Design of a nanobody against a DUF4351 domain-containing protein

The target, from a DUF4351 domain-containing protein of Castellaniella caeni: MMIAEKPGSWAQHWRQEGQIEGRVEGQADLLLRQIQRCFGPISEEIEQRVRTAKTEQLEIWSLNILDAVTLAGVFQDAMGQ

The starting nanobody: QVQLVESGGGLVQAGGSLRLSCAVSGRDFNSYVMGWFRQAPGKEREFVAGIGSNLGRTYVADSAKGRFTISRDNAKNSVYLQMDSLKPEDTALYYCAALYAESLGELDIPGDYDYWGQGTQVTVSS

Here is the predicted structure of the unmutated complex.
């Protein structure tokens, strides 16, 4: 196994991963709050689905919720399919 | 547990207006997405307009866009469909329907709705 020999390179790597994870968690938290505000209490299934989604999916759903009339409308896939 | 009663239908000349009302009895009106559907003789029930539960976002089908406006009054447990610039092809039995907001039901699929009214007839003469 090869690891970075320089302390700064190692620390920079972990900082970047922490920033990415925090941003994704923030996106998920905001979307869940918006879903609850728009559609009411959130099931465990919906919470799990949102919290395990990748940032690309969260971005799509976060745009969808701006126009969604129903909860189903939030989760429609708009990736050009 | 939820009952819906439509009213306001009638006979109107082309170009005229009608306002349909849907009185919703029972609990938790605020927890329902509300939709208007219509059915002409020999045709399938078709989506007309829908309105969300909390923020009240609306969507109107292309055939009625710019002519029909859906609204709701949560204090009165009522939903309204303002129909302007009516055409003979708008002649149909109009239904109010309720879809539980926490479900994954789709706005324009009749089978996903939990409760239905009996309908009010709208007839538009030429």
């Amino acid at each position: 196994m090869m690891i970075a020999e320089k302390p700064g390179s190692w620390a920079q790597h972990w900082r970047q991963e922490g920033q990415i994870e925090g941003r994704v968690e923030g996106q998920a938290d905001l979307l869940l709050r918006q879903i609850q505000r728009c559609f009411g209490p959130i099931s465990e299934e919906i919470e799990q689905r949102v919290r395990t989604a990748k940032t690309e999916q969260l971005e799509i759903w976060s745009l969808n919720i701006l126009d969604a009339v129903t909860l189903a409308g939030v989760f429609q896939d708009a990736m050009g399919q | 547990q939820v009952q819906l009663v439509e009213s306001g239908g009638g006979l109107v000349q082309a170009g005229g207006s009608l306002r349909l009302s849907c009185a919703v009895s029972g609990r938790d009106f605020n927890s329902y997405v509300m939709g208007w559907f219509r059915q002409a003789p020999g045709k399938e029930r078709e989506f007309v307009a829908g309105i969300g539960s909390n923020l009240g976002r609306t969507y109107v089908a292309d055939s009625a866009k710019g002519r029909f406006t859906i609204s709701r009054d949560n204090a009165k447990n009522s939903v309204y469909l303002q129909m302007d610039s009516l055409k003979p092809e708008d002649t149909a039995l109009y239904y109010c329907a309720a879809l539980y907001a926490e479900s994954l039901g789709e706005l324009d699929i009749p089978g996903d709705y939990d409760y239905w009214g009996q309908g009010t007839q709208v007839t538009v003469s030429s």

The site comprises helical target residues, including Arg37 to Phe39, Ile46, Ile65 to Asp67, Leu71 and Phe75, and two loop segments, Gly40 to Ser43 and Ala68 to Thr70. The binder's CDR2 hydrogen-bonds to exposed target backbone, while CDR3 covers mostly nonpolar surface. Numbering is sequential along each chain rather than by an antibody scheme. All structures and shifts in binding are computed, not measured. Each trial modifies the best design so far, called the template.

Trial 1 makes p.Leu104Phe in CDR3, where the leucine rests on target Ile46, Leu71 and Phe75. The variant loses predicted affinity and cannot be placed reliably on the target. A rigid ring may fit this patch less well than leucine.

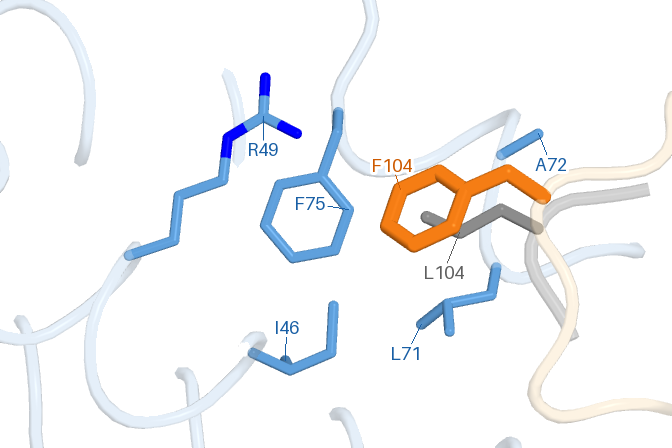
The p.Leu104Phe change, with the old side chain gray, the new one orange, and target residues, including Ile46, Leu71 and Phe75, blue. Here and below, any dashes link polar atoms that lie close in one sampled model; only those that persist from model to model count as bonds in the text.

Trial 2 makes p.Gly105Ala at a CDR3 glycine that grazes target Thr70 and Ala72. The change impairs modelled binding. No dependable pose emerges; perhaps the loop needs a backbone conformation that favors glycine.

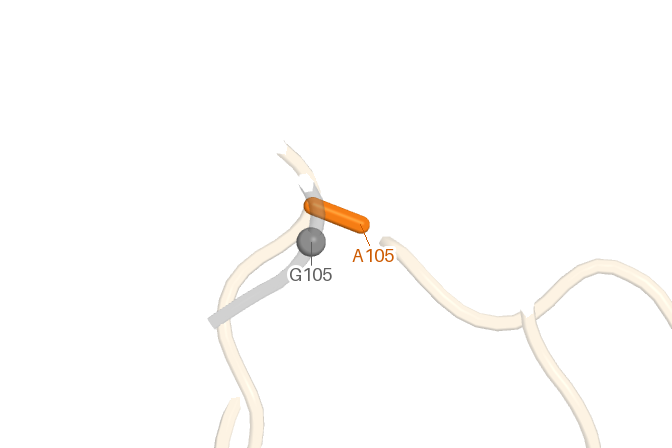
The p.Gly105Ala change, with no target residue near enough to draw.

Trial 3 pairs p.Arg57Lys in CDR2 with p.Glu102Tyr in CDR3. The arginine hydrogen-bonds to the target backbone at Ile65, Leu66 and Ala68, and the glutamate lies against target Gly40 and Pro41. Predicted binding drops. Tyrosine adds contact with Phe39, but lysine misses the Ala68 bond, plausibly because its amine spans less than a guanidinium group. Either change could be responsible.

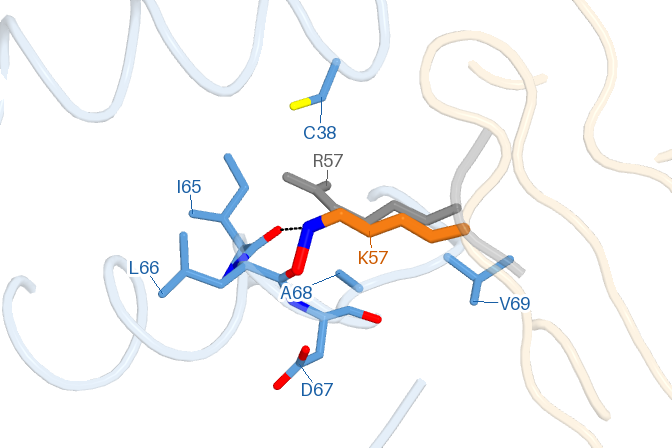
The p.Arg57Lys change beside target Ile65, Leu66 and Ala68.

Trial 4 combines p.Val33Asp in CDR1 with p.Ala101Ser in CDR3, replacing residues that touch target Thr70 and Phe39 respectively. This binder is predicted to be stronger and becomes the template. Aspartate stays against Thr70, while serine only brushes target Leu71.

The gain may come from a resettling of the interface, though neither change can be credited alone. Binder Ser53 gains a hydrogen bond to the backbone of target Phe39, binder Asn54 moves from target Arg37 and Cys38 to Phe39 and Gly40, and binder Arg57 releases target Leu66. Binder Glu102 now reaches target Ser43.

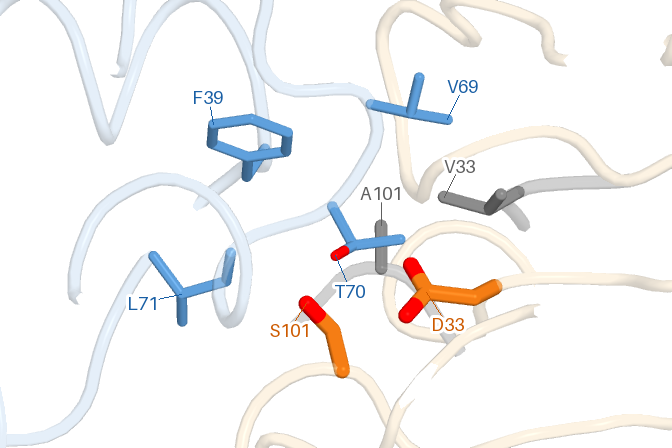
The p.Val33Asp and p.Ala101Ser changes with target Phe39, Val69, Thr70 and Leu71.

Trial 5 joins the reversion p.Asp33Val, beside target Thr70, to p.Glu102Gly. In the template, the glutamate lies along target Ile42, Ser43 and Ile46, hydrogen-bonding to both the backbone and side chain of Ser43. The variant loses computed affinity. Valine still meets Thr70, but glycine only skims target Phe39 and Leu71, and CDR2 largely returns to its earlier contacts. Losing the Ser43 bonds is a likely cost, although the reversion may contribute.

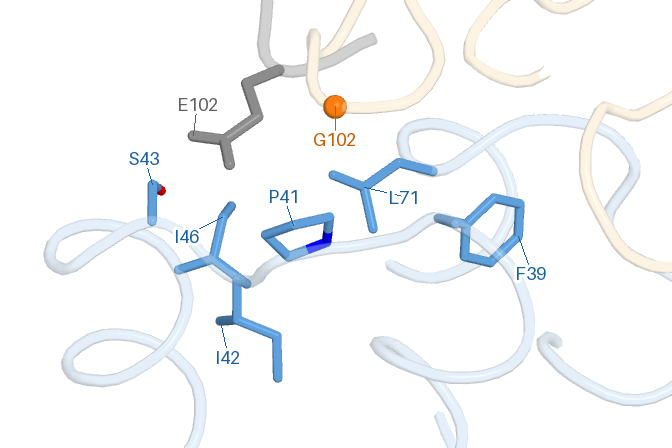
The p.Glu102Gly change near target Ile42, Ser43 and Ile46.

Trial 6 makes p.Asp33Thr and p.Ser101Thr, at residues that sit against target Thr70 and just reach Leu71 respectively. Swapped into the template, the pair impairs predicted binding. Binder Thr33 makes only glancing contact, while Thr101 leans on target Phe39 and hydrogen-bonds to its backbone. Binder Ser53 and Asn54 lose their hold on Phe39, so the new bond may come at CDR2's expense.

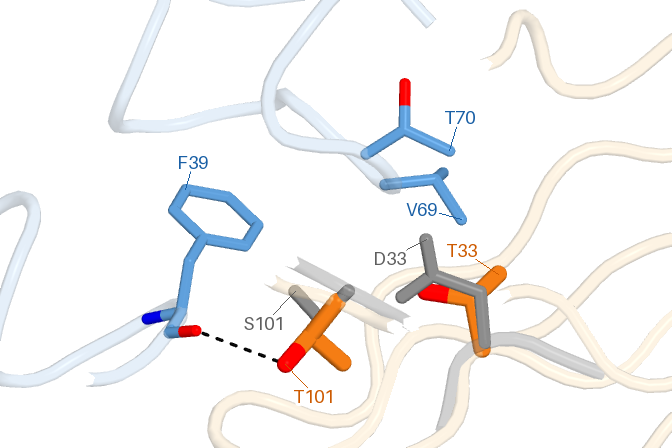
The p.Ser101Thr and p.Asp33Thr changes with target Phe39, Val69 and Thr70, the old binder superposed on the new pose.

Trial 7 combines p.Ile51Phe, at a CDR2 residue in marginal contact with target Val69, and p.Leu104Ile, at the leucine now seated on target Leu71, Ala72 and Phe75. Modelled binding falls sharply, leaving no trustworthy pose. Extra bulk at 51 could disturb CDR2, or branching nearer the backbone at 104 could spoil the fit.

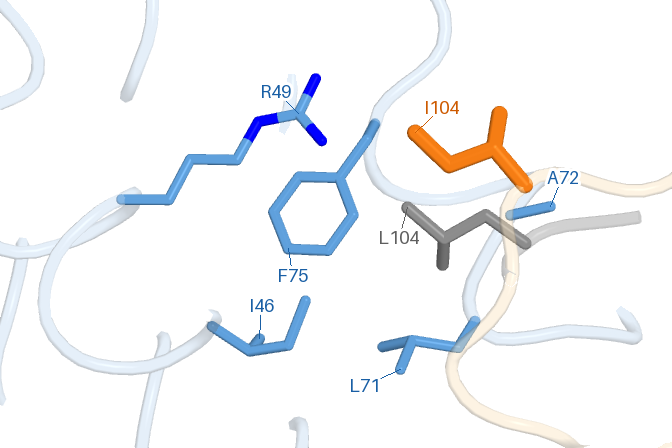
The p.Leu104Ile change, superposed on the earlier pose, near target Leu71, Ala72 and Phe75.

Trial 8 makes p.Ser101Thr, near target Leu71, and p.Glu102Asp, at the glutamate bonded to target Ser43. The binder is predicted to be far weaker than the template, and its placement is uncertain. Aspartate keeps the charge but may be too short to reach Ser43; the threonine could also be at fault.

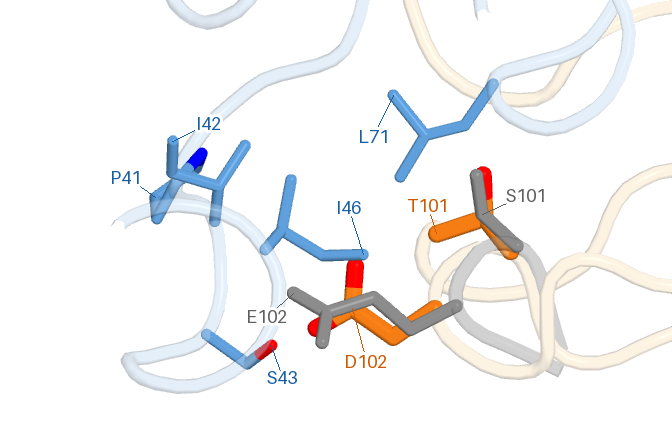
The p.Glu102Asp and p.Ser101Thr changes near target Ser43, Ile46 and Leu71.

Trial 9 makes p.Glu102Phe alone, replacing the side chain that meets target Ser43 and Ile46. The variant loses much of its predicted affinity and has no well-defined pose. A phenyl ring cannot reproduce the carboxylate's hydrogen bonds, which probably outweighs any nonpolar contact it offers.

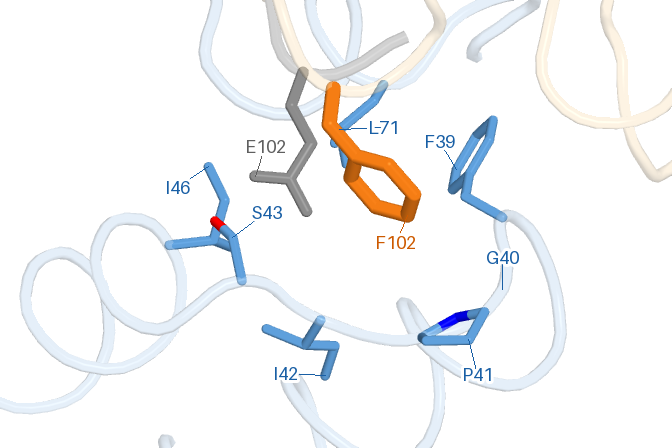
The p.Glu102Phe change alongside target Phe39 to Ser43 and Ile46.

Trial 10 pairs p.Arg57Lys with p.Leu104Tyr. The arginine bonds to the backbone of target Ile65 and Ala68, and the leucine covers target Leu71, Ala72 and Phe75. Together the changes severely impair computed binding. With no reliable structure, I can only suggest that poorer backbone bonding compounds the cost of a large, partly polar ring on a hydrophobic patch.

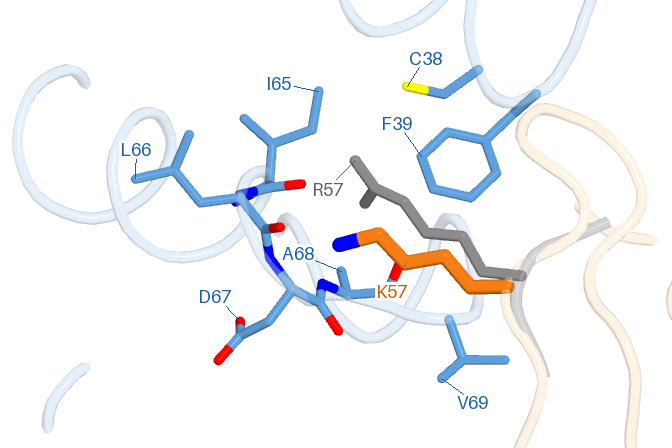
The p.Arg57Lys change, overlaid on the earlier pose, beside target Ile65 to Val69.

Trial 11 tries p.Arg57His at that same arginine, which also rests on target Val69. Predicted binding drops. Histidine stays against Val69 and forms a main-chain hydrogen bond with it, but the bonds to Ile65 and Ala68 disappear, presumably because the ring lacks arginine's reach.

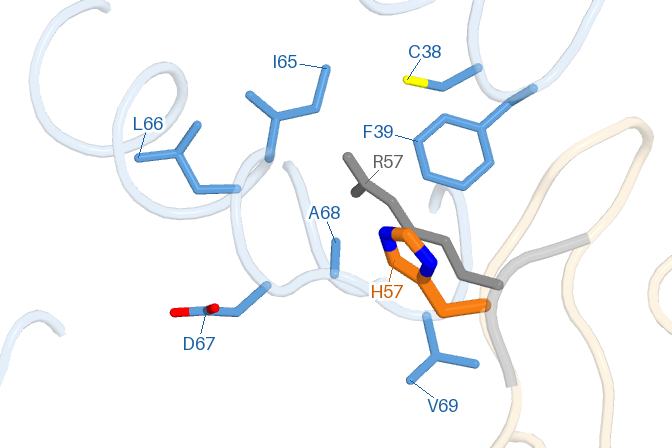
The p.Arg57His change with target Ile65, Ala68 and Val69.

Trial 12 makes p.Leu104Gln over target Leu71, Ala72 and Phe75. This binder is expected to be far weaker than the template, and no convincing complex results. Glutamine is close to leucine in size, so burying a polar amide against hydrocarbon is the likely penalty.

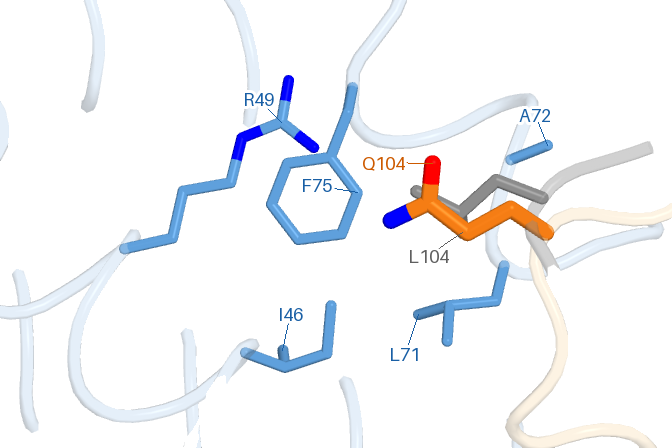
The p.Leu104Gln change facing target Leu71, Ala72 and Phe75.

Trial 13 makes p.Glu102Arg, reversing the charge of the residue bonded to target Ser43. The variant suffers a large loss of predicted affinity and cannot be positioned with confidence. Arginine is longer and offers hydrogen-bond donors where the target seems to want an acceptor.

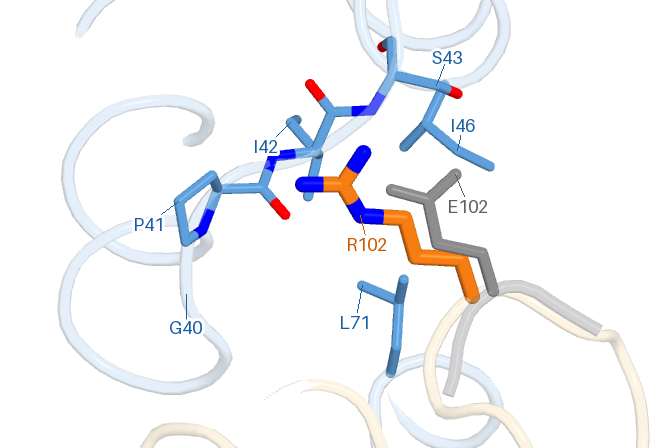
The p.Glu102Arg change, superposed on the earlier pose, near target Ile42, Ser43 and Ile46.

Trial 14 makes p.Glu102Ala, trimming the side chain along target Ile42, Ser43 and Ile46 to a methyl group. The change greatly impairs modelled binding, and the pose is unresolved. Since alanine is unlikely to clash, this suggests that glutamate's own interactions matter.

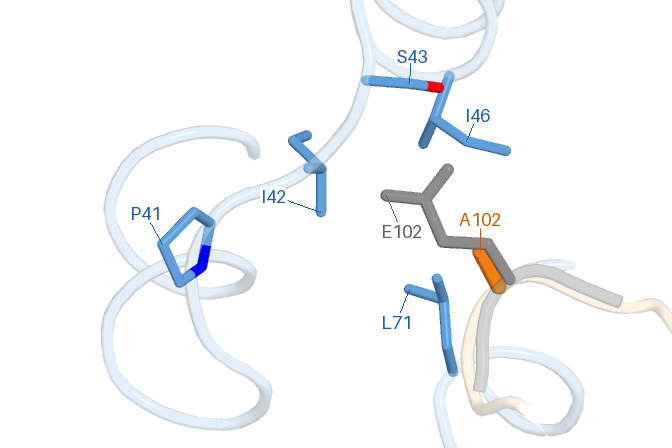
The p.Glu102Ala change, overlaid on the earlier pose, near target Ile42, Ser43 and Ile46.

Trial 15 tries p.Glu102Leu with p.Leu104Met, altering the contacts with both target Ser43 and the patch around Phe75. Computed binding drops steeply, with no credible pose to inspect. Leucine cannot make the side-chain bonds to Ser43, and flexible methionine may fit the patch less snugly, but their effects cannot be separated.

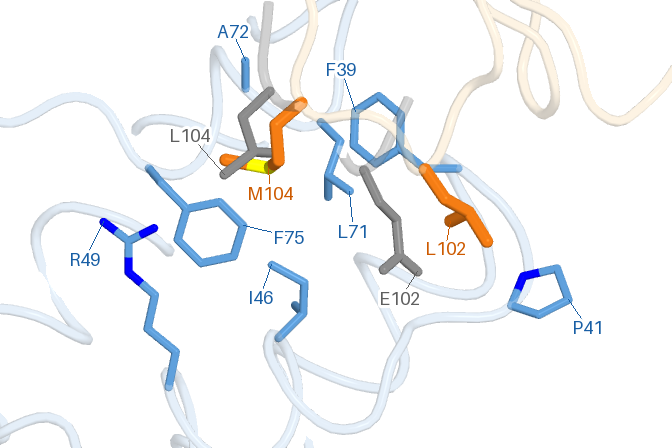
The p.Leu104Met and p.Glu102Leu changes with target Pro41, Ile46, Leu71 and Phe75.

Trial 16 makes p.Ser53Thr in CDR2, where the serine hydrogen-bonds to the backbone of target Phe39. The binder is predicted to be stronger than the template, and the change is kept. Threonine preserves that bond, while neighboring Asn54 regains its bond to the backbone of target Arg37 and its contact with Cys38. The added methyl group may steady the loop in a favorable shape.

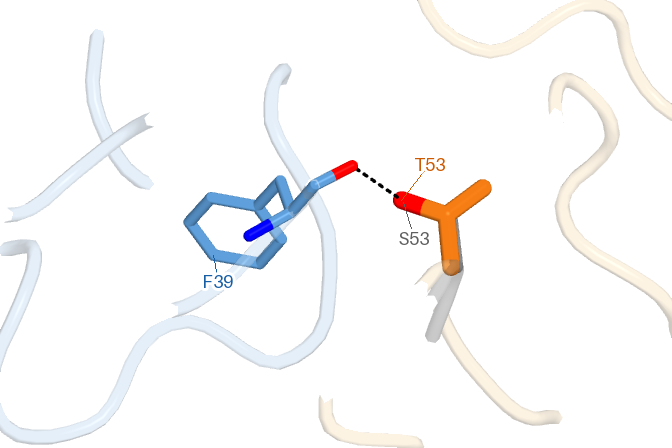
The p.Ser53Thr change beside target Phe39.

The best design carries p.Val33Asp, p.Ser53Thr and p.Ala101Ser, has a confidently modelled interface, and is predicted to bind far better than the starting nanobody: QVQLVESGGGLVQAGGSLRLSCAVSGRDFNSYDMGWFRQAPGKEREFVAGIGTNLGRTYVADSAKGRFTISRDNAKNSVYLQMDSLKPEDTALYYCAALYSESLGELDIPGDYDYWGQGTQVTVSS

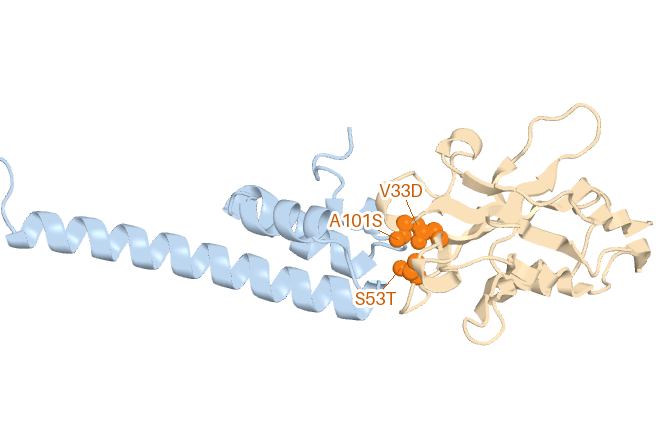
The final complex, with the target pale blue, the binder pale orange, and side chains that differ from the start as orange spheres.

Against this target, the predictions favor hydrogen bonds to exposed backbone beside a closely fitted hydrophobic contact. In the binder's CDR3, they favor glutamate at 102, a long acceptor that reaches target Ser43, and leucine at 104 against target Leu71, Ala72 and Phe75, followed by glycine at 105. In CDR2, they favor threonine at 53, which with Asn54 and Leu55 holds target Arg37 to Gly40, and arginine at 57, bridging the backbone of target Ile65 and Ala68. Binder Asp33 and Ser101 are supported as a pair. Binder Tyr59 and Leu107 both cover target Val69, though neither is varied here.

The predictions argue against removing or reversing the charge at 102, placing a ring or polar group at 104, putting histidine at 57, or adding a methyl group at 105. Even conservative swaps, such as aspartate at 102, isoleucine or methionine at 104, lysine at 57 and threonine at 101, are disfavored, although that evidence comes only from paired changes.